Mutations in an antibody Fv directed at Neisseria mAFB alternative

The target is the Neisseria protein mAFB alternative, or possibly one domain of it. The site spans helices, strands and loops, and mixes charged side chains with nonpolar ones. All structures and binding outcomes described here are computed, and none has been measured.

Target sequence: MSLTVDGEMAGGNRPPKSITSNSKADASTQPSLQAQLIGEQISSGHAYNKHVIRQQEFTDLNINSPADFARHIENIVSHPTNMKELPRGRTAYWDDKTGTIVIRDKNSDDGGTAFRPTSGKKYYDDL

Starting Fv: VH: QVQLVESGGGLVKPGGSLRLSCVSSGFLIIFHDMSWVRQAPGGGLEWVANIRPDNDYKYYVDSVKGRFTSSRDNTKNSLFLQLNSLRAEDTGIYYCTRDAHSFDNWGQGTLVTVSS VL: DVVLTQSPLSLPVILGQPASISCRSSQSLVTSKGVTFLNWFQQRPGQSPRRLIYKLSKRSSGVPERFSGSGSGTDFTLEISRVEAEDVGIYYCMQTKTTTDTFGQGTKVEIK

Here is the predicted structure of the unmutated complex.
């Protein structure tokens, strides 16, 4: 039995965060928006079905929807414990608090992946 | 100890097909980028394909796009490269590589010869 | 695609003497965080390639200290401080900054 979604991810589109005036955060708005878009892209790709649904890696964190997963990824990309550049235009973000790695791949169709490696931070360190 | 063993090379006519295999031991391929690199007669090396750990991302050199397909079978710890619509310029030794920080382990290679 | 140009393409060497190989990139291989994705490989006669250097200057496990890599964003050098007989073979630079990995043409090192 396959849990793979066809050409469109379940969970649909999310509305943009606040579209009202943004006078207090304008100096850092581009990085915050970038993290939100990364989270939405990865959550709407393969990683949700593989790591949240099939492998049930995130049940203890109350991540039960693509929207929850997108927000989790956004938070990590915005405030990683560690980050480093990988070959071929990728970036790894590590979060100690949840043991989550986010690998952004801006050259892939769905923007990368996010999961909780069983070896923990050693997986990130070995990258 | 990491080992990579390629097979499936041979002599084939232009337009033909081959399926290359790479059996891995000493590590689990599911957790690593894996690549194919080929070496033409006379020496030059060319990266051909990369497959990401999650098996959802595949990248190819332009000259083989649409003709070659990489895949993996995690239950056999094996990597595959399907070569279709082969041309004379595809002739070479094909290496399977583990791609942790730029091809840190290489197999012995399998020879593909495309000739009338 | 990133073009890597090695020089020389043929390098006769004398045992016990230093040798160096240059690699020039058509694009900078340095990322915004200062990582340089330039690598060096050695292929001895009859063998598969073996990685010598990655990330500009890091030696792979088991590679003798006589091998060192250095360079800038576009100009790179592999040095052998004292050539040994087992160093004969073909040396390739290679970049992994972009999704299309590319190699230099190779430099054949042989004993005079």
């Amino acid at each position: 039995m396959s849990l793979t979604v066809d050409g469109e991810m379940a969970g649909g589109n999310r509305p943009p965060k606040s579209i009202t005036s943004n006078s207090k955060a304008d100096a850092s708005t581009q990085p915050s928006l970038q993290a939100q878009l990364i989270g939405e892209q990865i959550s709407s790709g393969h990683a949700y079905n593989k790591h949240v649904i099939r492998q049930q890696e995130f049940t203890d964190l109350n991540i039960n929807s693509p929207a929850d997963f997108a927000r989790h990824i956004e938070n990590i990309v915005s405030h990683p414990t560690n980050m480093k550049e990988l070959p071929r235009g990728r970036t790894a973000y590590w979060d100690d608090k949840t043991g989550t790695i986010v690998i952004r791949d801006k050259n892939s169709d769905d923007g990368g992946t996010a999961f909780r490696p069983t070896s923990g931070k050693k997986y990130y360190d070995d990258l | 100890q990491v080992q990579l063993v390629e097979s499936g090379g041979g002599l084939v006519k232009p337009g033909g097909s081959l399926r290359l295999s790479c059996v891995s031991s000493g590590f689990l391929i599911i957790f690593h980028d894996m690549s194919w690199v080929r070496q033409a007669p006379g020496g030059g090396l060319e990266w051909v394909a990369n497959i990401r750990p999650d098996n959802d991302y595949k990248y190819y050199v332009d000259s083989v796009k649409g003709r070659f397909t990489s895949s993996r079978d995690n239950t056999k710890n094996s990597l595959f490269l399907q070569l279709n619509s082969l041309r004379a310029e595809d002739t070479g030794i094909y290496y399977c590589t583990r791609d942790a920080h730029s091809f840190d382990n290489w197999g012995q290679g399998t020879l593909v010869t495309v000739s009338s | 695609d990133v073009v890597l140009t090695q020089s020389p393409l043929s390098l006769p060497v004398i045992l016990g003497q230093p040798a160096s190989i240059s690699c020039r990139s058509s694009q900078s291989l340095v990322t915004s965080k200062g990582v340089t994705f330039l690598n060096w490989f050695q292929q001895r006669p009859g063998q598969s390639p073996r990685r010598l250097i990655y990330k500009l200057s890091k030696r792979s496990s088991g590679v003798p200290e006589r091998f060192s890599g250095s360079g800038s964003g576009t100009d790179f050098t592999l040095e052998i401080s004292r050539v040994e007989a087992e160093d004969v073979g073909i040396y390739y630079c290679m970049q992994t900054k972009t999704t299309t990995d590319t190699f230099g043409q190779g430099t054949k090192v042989e004993i005079k």

Numbering is sequential along each chain and follows no antibody scheme. Binder residues are marked heavy or light, and residues without a chain label belong to the target. Each candidate is made from the working design, the best so far, and compared with it.

1. With heavy Tyr57His and light Asp101Tyr, predicted binding weakens sharply. In the starting Fv, heavy Tyr57 rests against target Ser108 and light Asp101 forms a salt bridge with target Arg88. The candidate cannot be placed reliably on the target, so its contacts are unknown. Loss of the charge pair is a plausible cause, although neither mutation is tested alone.

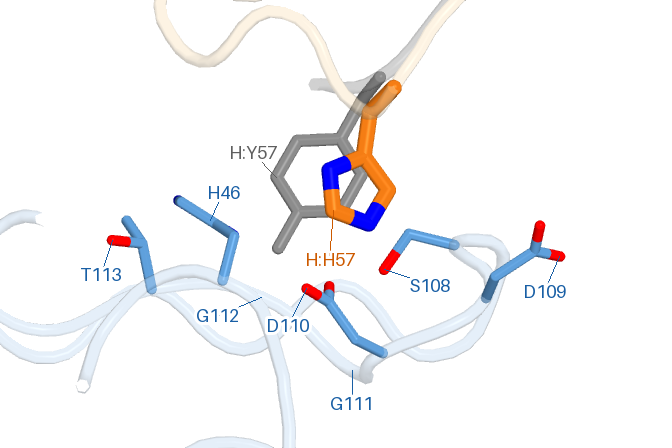
Heavy Tyr57His is overlaid on the earlier pose near target Ser108 and Asp109, with the old side chain gray, the new one orange and target residues blue. Throughout, dashed lines are the polar contacts of just the one model drawn; the text counts only contacts that most of the models share.

2. Relative to the working design, heavy Phe31Tyr/His32Tyr makes the Fv a better predicted binder. Heavy Phe31 only grazes Tyr123, whereas the tyrosine packs against Phe115 and Tyr123 and hydrogen-bonds to the latter through its backbone. Heavy position 32, previously without a stable contact, now brushes Tyr123 and Asp126. Fuller coverage of this aromatic patch probably helps, and both mutations are kept.

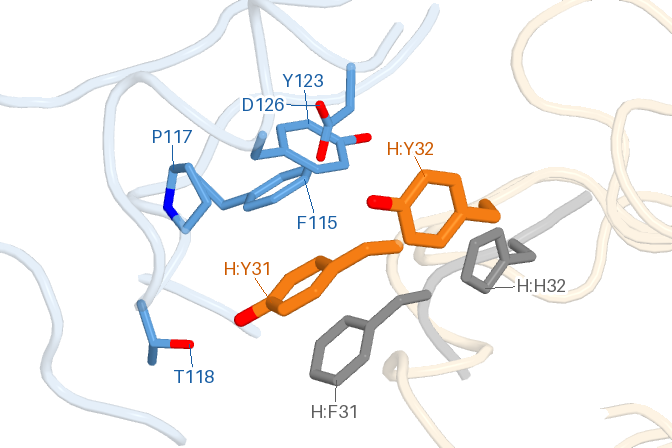
Heavy Phe31Tyr/His32Tyr is shown with target Phe115, Tyr123 and Asp126.

3. Versus the working design, the candidate with heavy Ile30Asp/Pro53Leu and light Phe37Trp/Thr96Ser is predicted to be the stronger binder. Heavy Asp30 turns a marginal contact with Lys50 into a salt bridge, and heavy Leu53 reaches the nonpolar Ile103, where proline only skimmed Arg90. Light Trp37 still covers Glu85, Leu86 and Pro87, while light Ser96 gives up packing on Pro87 but keeps the backbone hydrogen bond to Arg88. The new charge pairing and hydrophobic contact may both contribute, and all four mutations are carried forward.

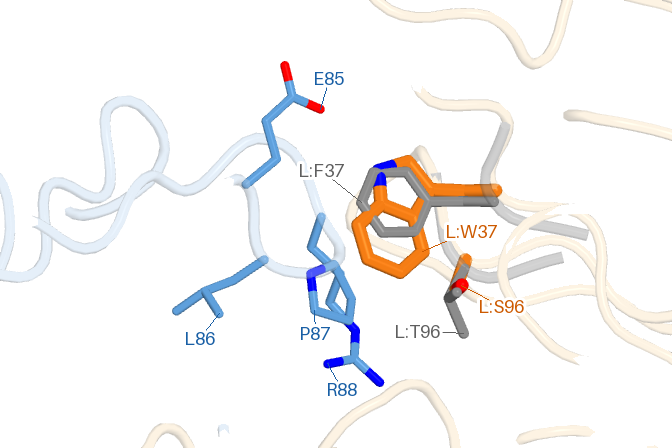
Light Phe37Trp/Thr96Ser is shown with target Glu85, Leu86, Pro87 and Arg88.

4. Once heavy Tyr32Pro/Asp54Asn is introduced, the modelled interaction weakens greatly. Heavy Asp54 pairs with Lys50 and hydrogen-bonds to His46, His51 and Thr113. Asparagine, similar in size but neutral, merely lies against His46. The proline also forfeits the packing of heavy Tyr32 on Tyr123 and Leu127, so lost charge and lost surface may share the blame.

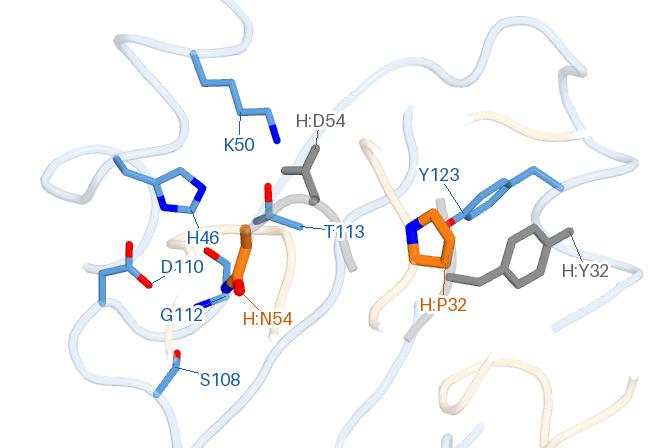
Heavy Tyr32Pro/Asp54Asn is shown with target His46, Lys50, Thr113 and Tyr123.

5. With heavy Asp54Tyr/Tyr57Arg/Tyr59Asn/Asp99Trp, predicted binding falls steeply. The salt bridges from heavy Asp54 to Lys50 and from heavy Asp99 to Arg88 disappear. Heavy Arg57 and Asn59 make little or no contact. Heavy Tyr54 finds new packing and a hydrogen bond to Asp105, but these apparently cannot replace the charge pairs.

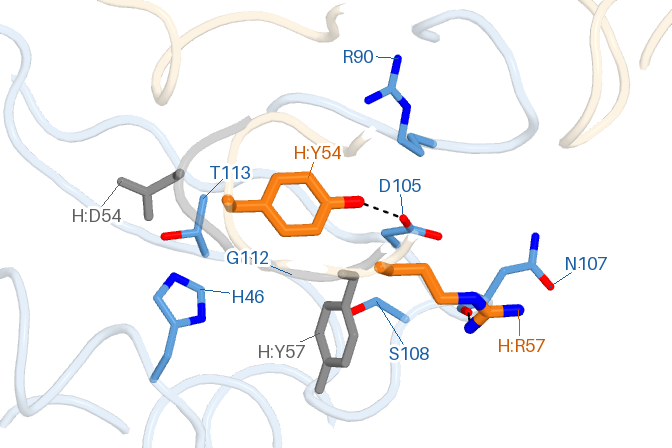
Heavy Asp54Tyr/Tyr57Arg is shown with target His46, Asp105, Asn107 and Thr113.

6. Relative to the working design, heavy Leu28Tyr/Tyr59Phe gives a roughly equivalent predicted binder. Heavy position 28 loses a faint contact with Thr118, and heavy position 59 stays just within reach of Asn107. Both seem peripheral, and neither mutation is kept.

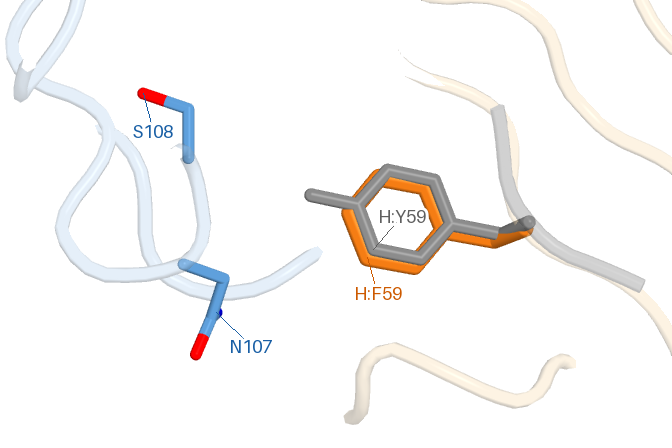
Heavy Tyr59Phe is shown with target Asn107 and Ser108.

7. Versus the working design, the heavy Tyr57Asp/His101Asn candidate is expected to bind more strongly. Heavy position 57 trades packing on Ser108 and Asp109 for a hydrogen bond to Ser108, despite the like charge of nearby Asp105. Heavy Asn101 keeps the histidine's hydrogen bond to the Leu127 backbone but not its packing. The new hydrogen bond may help, though the contacts do not fully explain the gain. Both mutations enter the working design.

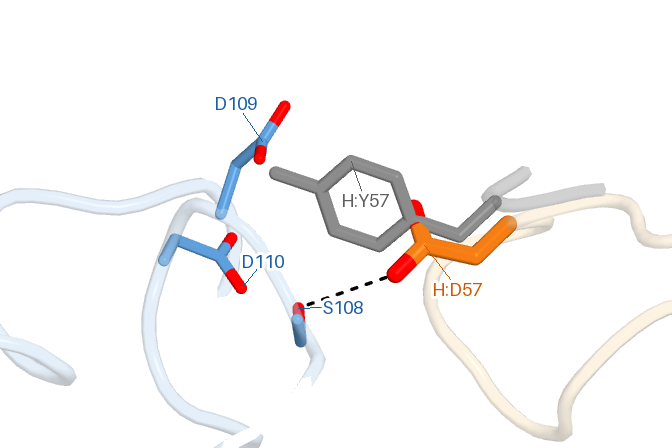
Heavy Tyr57Asp is shown with target Ser108, Asp109 and Asp110.

8. Once heavy Arg52Ile and light Lys97Leu are introduced, the predicted interaction is essentially unaltered. Isoleucine removes a positive charge close to Arg88 and Arg90 but makes only glancing contacts. Light Leu97, like the lysine, just brushes Arg88 and Gly89. Relieving the apparent repulsion brings no net benefit in this pairing, which is not adopted.

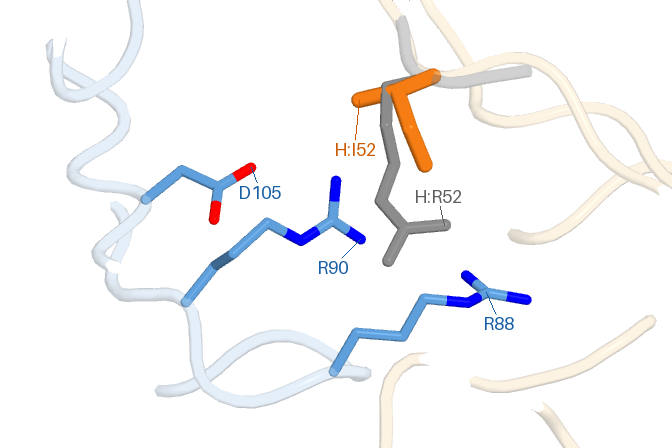
Heavy Arg52Ile is shown with target Arg88, Arg90 and Asp105.

9. With heavy Ala100Val and light Lys97Leu, predicted binding holds steady. The valine packs against Leu127, where alanine only grazed Asp126, but heavy Asn101 loses its hydrogen bond to the Leu127 backbone. Light position 97 remains marginal, and the working design stands.

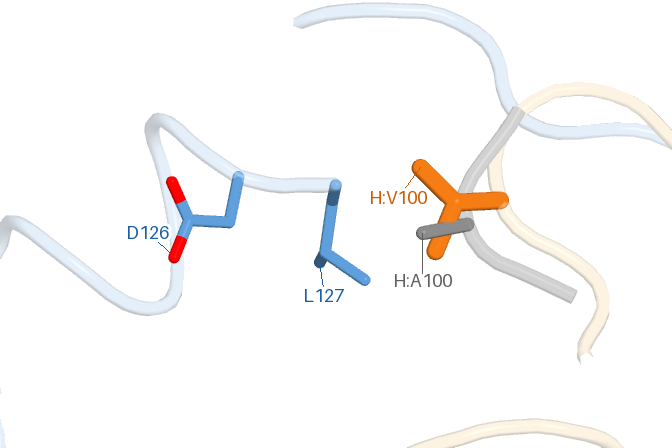
Heavy Ala100Val is shown with target Asp126 and Leu127.

10. Relative to the working design, heavy Tyr59Asn/Ser102Tyr with light Trp37Val/Thr98Trp makes the Fv a poorer predicted binder. Light Val37 no longer reaches Glu85, Leu86 and Pro87, and heavy Asn59 loses touch with Asn107. Heavy Tyr102 gains packing on Pro87, while light position 98 still only skims Arg88. Removal of the broad aromatic face at light position 37 is the likeliest cost.

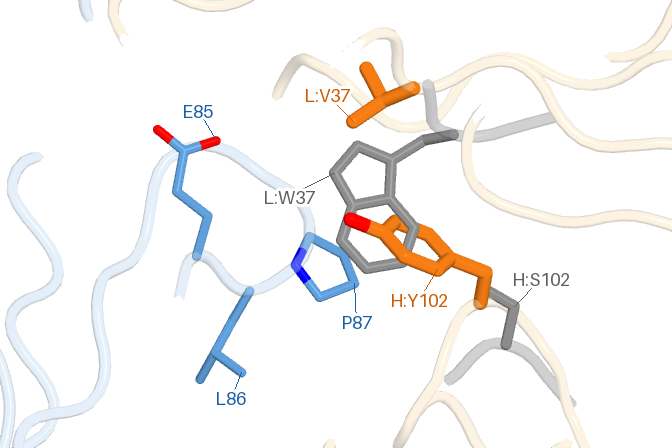
Light Trp37Val and heavy Ser102Tyr are shown with target Glu85, Leu86 and Pro87.

11. Versus the working design, the candidate with heavy Asp30Val/Asp57Arg and light Ser96Gly/Asp101Glu is predicted to be the weaker binder. Heavy Val30 cannot form the salt bridge to Lys50, and neighbouring heavy Tyr31 loses Pro117 and Thr118. These losses seem to outweigh a new bridge from heavy Arg57 to Asp109. That arginine still hydrogen-bonds to Ser108, and both light mutations preserve their links to Arg88.

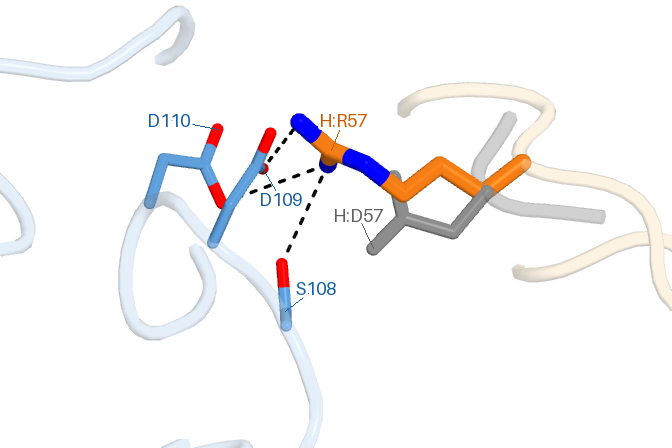
Heavy Asp57Arg is shown with target Ser108, Asp109 and Asp110.

12. Once heavy Ala100Val/Ser102Gly is introduced, the computed interaction stays about the same. The valine again meets Leu127, and the glycine gives up a slight contact with Pro87. As in candidate 9, the added packing appears to count for little, and the mutations are set aside.

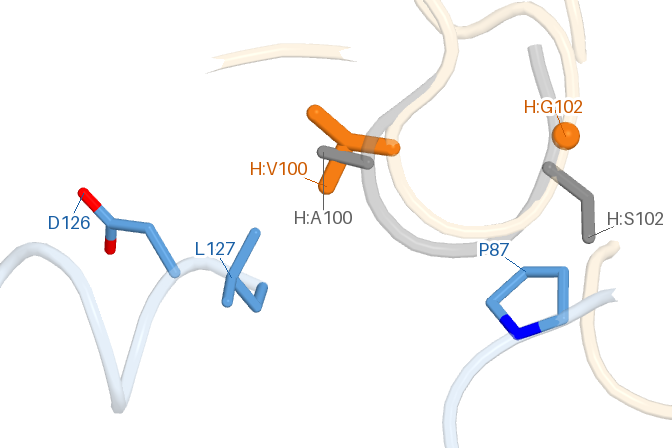
Heavy Ala100Val/Ser102Gly is shown with target Pro87, Asp126 and Leu127.

13. With heavy Asp30Arg/Asp33Asn, predicted binding weakens severely. Heavy position 30 loses its salt bridge to Lys50, heavy position 33 loses those to Arg88 and Arg90, and the Fv shifts on the target. Reversing one charge and neutralizing the other probably removes attraction that holds this loop against the basic residues.

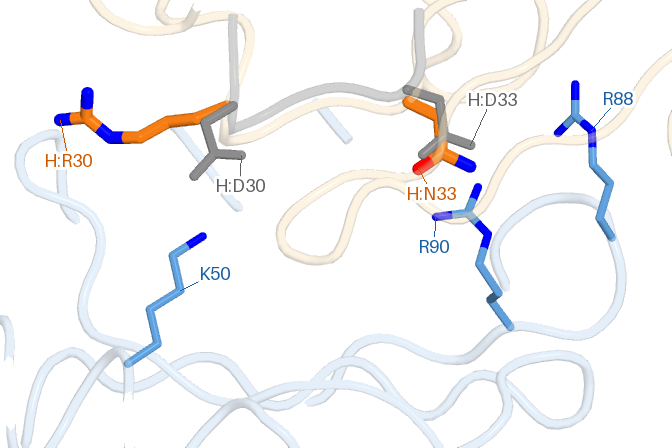
Heavy Asp30Arg/Asp33Asn is shown with target Lys50, Arg88 and Arg90.

14. Relative to the working design, heavy Leu28Phe/Tyr31Ile/Asp54Thr/Asp99Tyr yields a poorer predicted binder. Heavy Thr54 lacks the bridge to Lys50, and heavy Tyr99 replaces the bridge to Arg88 with packing and a hydrogen bond. Heavy Ile31 holds Phe115 and Tyr123 but releases Pro117 and Thr118, while heavy Phe28 stays peripheral. Neutral contacts again seem an incomplete substitute for charge pairs.

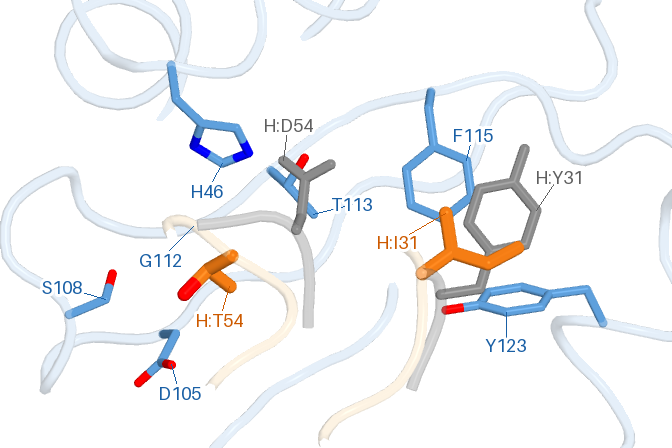
Heavy Tyr31Ile/Asp54Thr is shown near target His46, Thr113, Phe115 and Tyr123, with the earlier binder overlaid on the new pose.

15. Versus the working design, the candidate with heavy Tyr31His/Ser35Asp/Leu53Tyr and light Trp37Tyr is predicted to bind far more weakly. Heavy Asp35 gains a bridge to Arg88, heavy Tyr53 adds packing and a hydrogen bond to Asp105, and light Tyr37 bonds to the Leu86 backbone. However, heavy Asp33 loses its bridge to Arg90, and heavy positions 31, 57 and 101 lose hydrogen bonds to Thr118, Ser108 and Leu127, respectively. The added bulk and charge may disturb established pairings, but the contacts do not readily explain so large a drop.

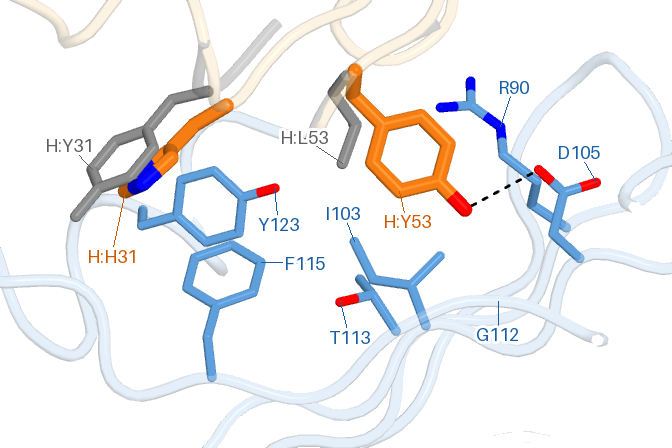
Heavy Tyr31His/Leu53Tyr is shown with target Arg90, Ile103, Asp105, Phe115 and Tyr123.

16. Once heavy Tyr32Met/Leu53Gln is introduced, the modelled interaction weakens. Heavy Met32 keeps Leu127 but loses Tyr123. Heavy Gln53 still lies against Ile103 and adds a hydrogen bond to Arg90. The cost may come from the missing aromatic contact, from placing a polar amide on a nonpolar surface, or from both.

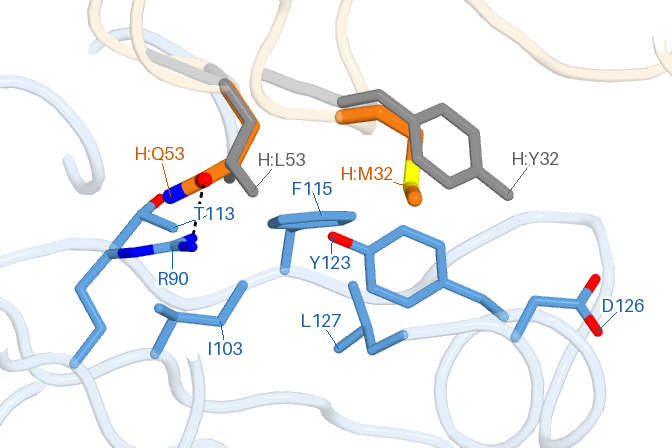
Heavy Tyr32Met/Leu53Gln is shown with target Arg90, Ile103, Tyr123 and Leu127.

17. With heavy Tyr31Val/Asp33Tyr/Asp54Ser/Asp57Tyr, predicted binding drops drastically. No dependable model of the complex emerges, so new contacts cannot be assigned. The mutations remove carboxylates that engage Arg88, Arg90, Lys50 and Ser108, along with the ring that covers Phe115, Pro117 and Tyr123. Their combined loss plausibly leaves too little to position the Fv.

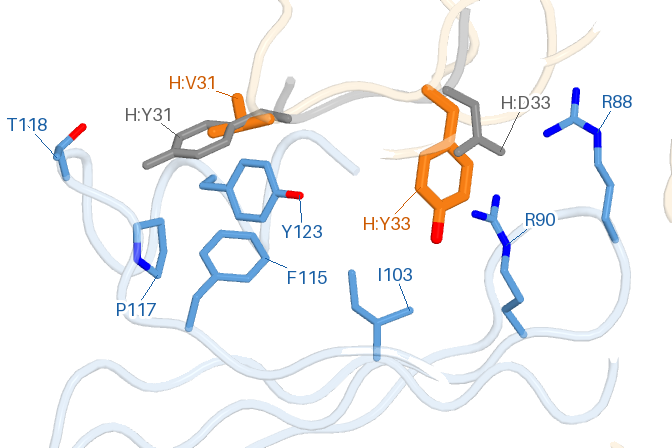
Heavy Tyr31Val/Asp33Tyr is overlaid on the earlier pose near target Arg88, Arg90, Phe115 and Tyr123.

The best design overall is candidate 7, which carries heavy Ile30Asp/Phe31Tyr/His32Tyr/Pro53Leu/Tyr57Asp/His101Asn and light Phe37Trp/Thr96Ser. It is predicted to bind far better than the starting Fv, and its interface is modelled with confidence.

Final Fv: VH: QVQLVESGGGLVKPGGSLRLSCVSSGFLIDYYDMSWVRQAPGGGLEWVANIRLDNDDKYYVDSVKGRFTSSRDNTKNSLFLQLNSLRAEDTGIYYCTRDANSFDNWGQGTLVTVSS VL: DVVLTQSPLSLPVILGQPASISCRSSQSLVTSKGVTWLNWFQQRPGQSPRRLIYKLSKRSSGVPERFSGSGSGTDFTLEISRVEAEDVGIYYCMQSKTTTDTFGQGTKVEIK

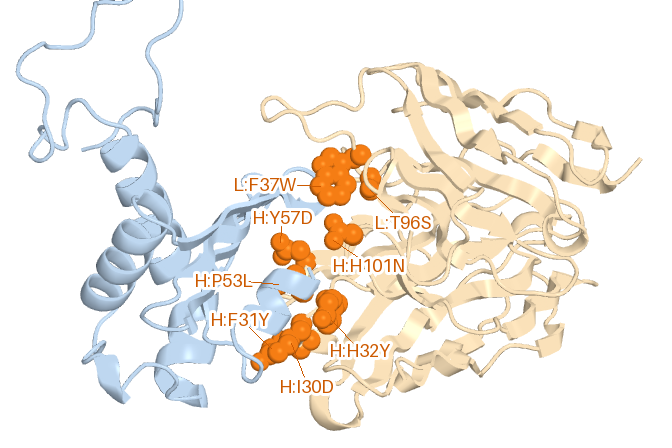
The final complex is shown with the target pale blue, the binder pale orange and side chains that differ from the start as orange spheres.

Because every candidate combines mutations, preferences at single positions are inferences. The predictions chiefly favor acidic side chains facing the target's basic ones: heavy Asp30 and Asp54 at Lys50, heavy Asp33 at Arg88 and Arg90, and heavy Asp99 and light Asp101 at Arg88. Heavy Asp54 also hydrogen-bonds to His46, His51 and Thr113.

Around these charges, the predictions favor tyrosines at heavy positions 31 and 32 over Phe115, Pro117, Tyr123 and Leu127, leucine at heavy position 53 against Ile103, and a large aromatic at light position 37 across Glu85 to Pro87. Small polar side chains suit heavy positions 57 and 101, while light position 96 binds through its backbone. Heavy positions 28, 52, 59, 100 and 102 and light position 97 tolerate some substitutions without predicted gain. The changes to avoid are neutralizing or reversing the salt-bridging aspartates, shrinking the aromatics at heavy positions 31 and 32 or light position 37, and adding bulk that wins new contacts at the expense of existing charge pairs.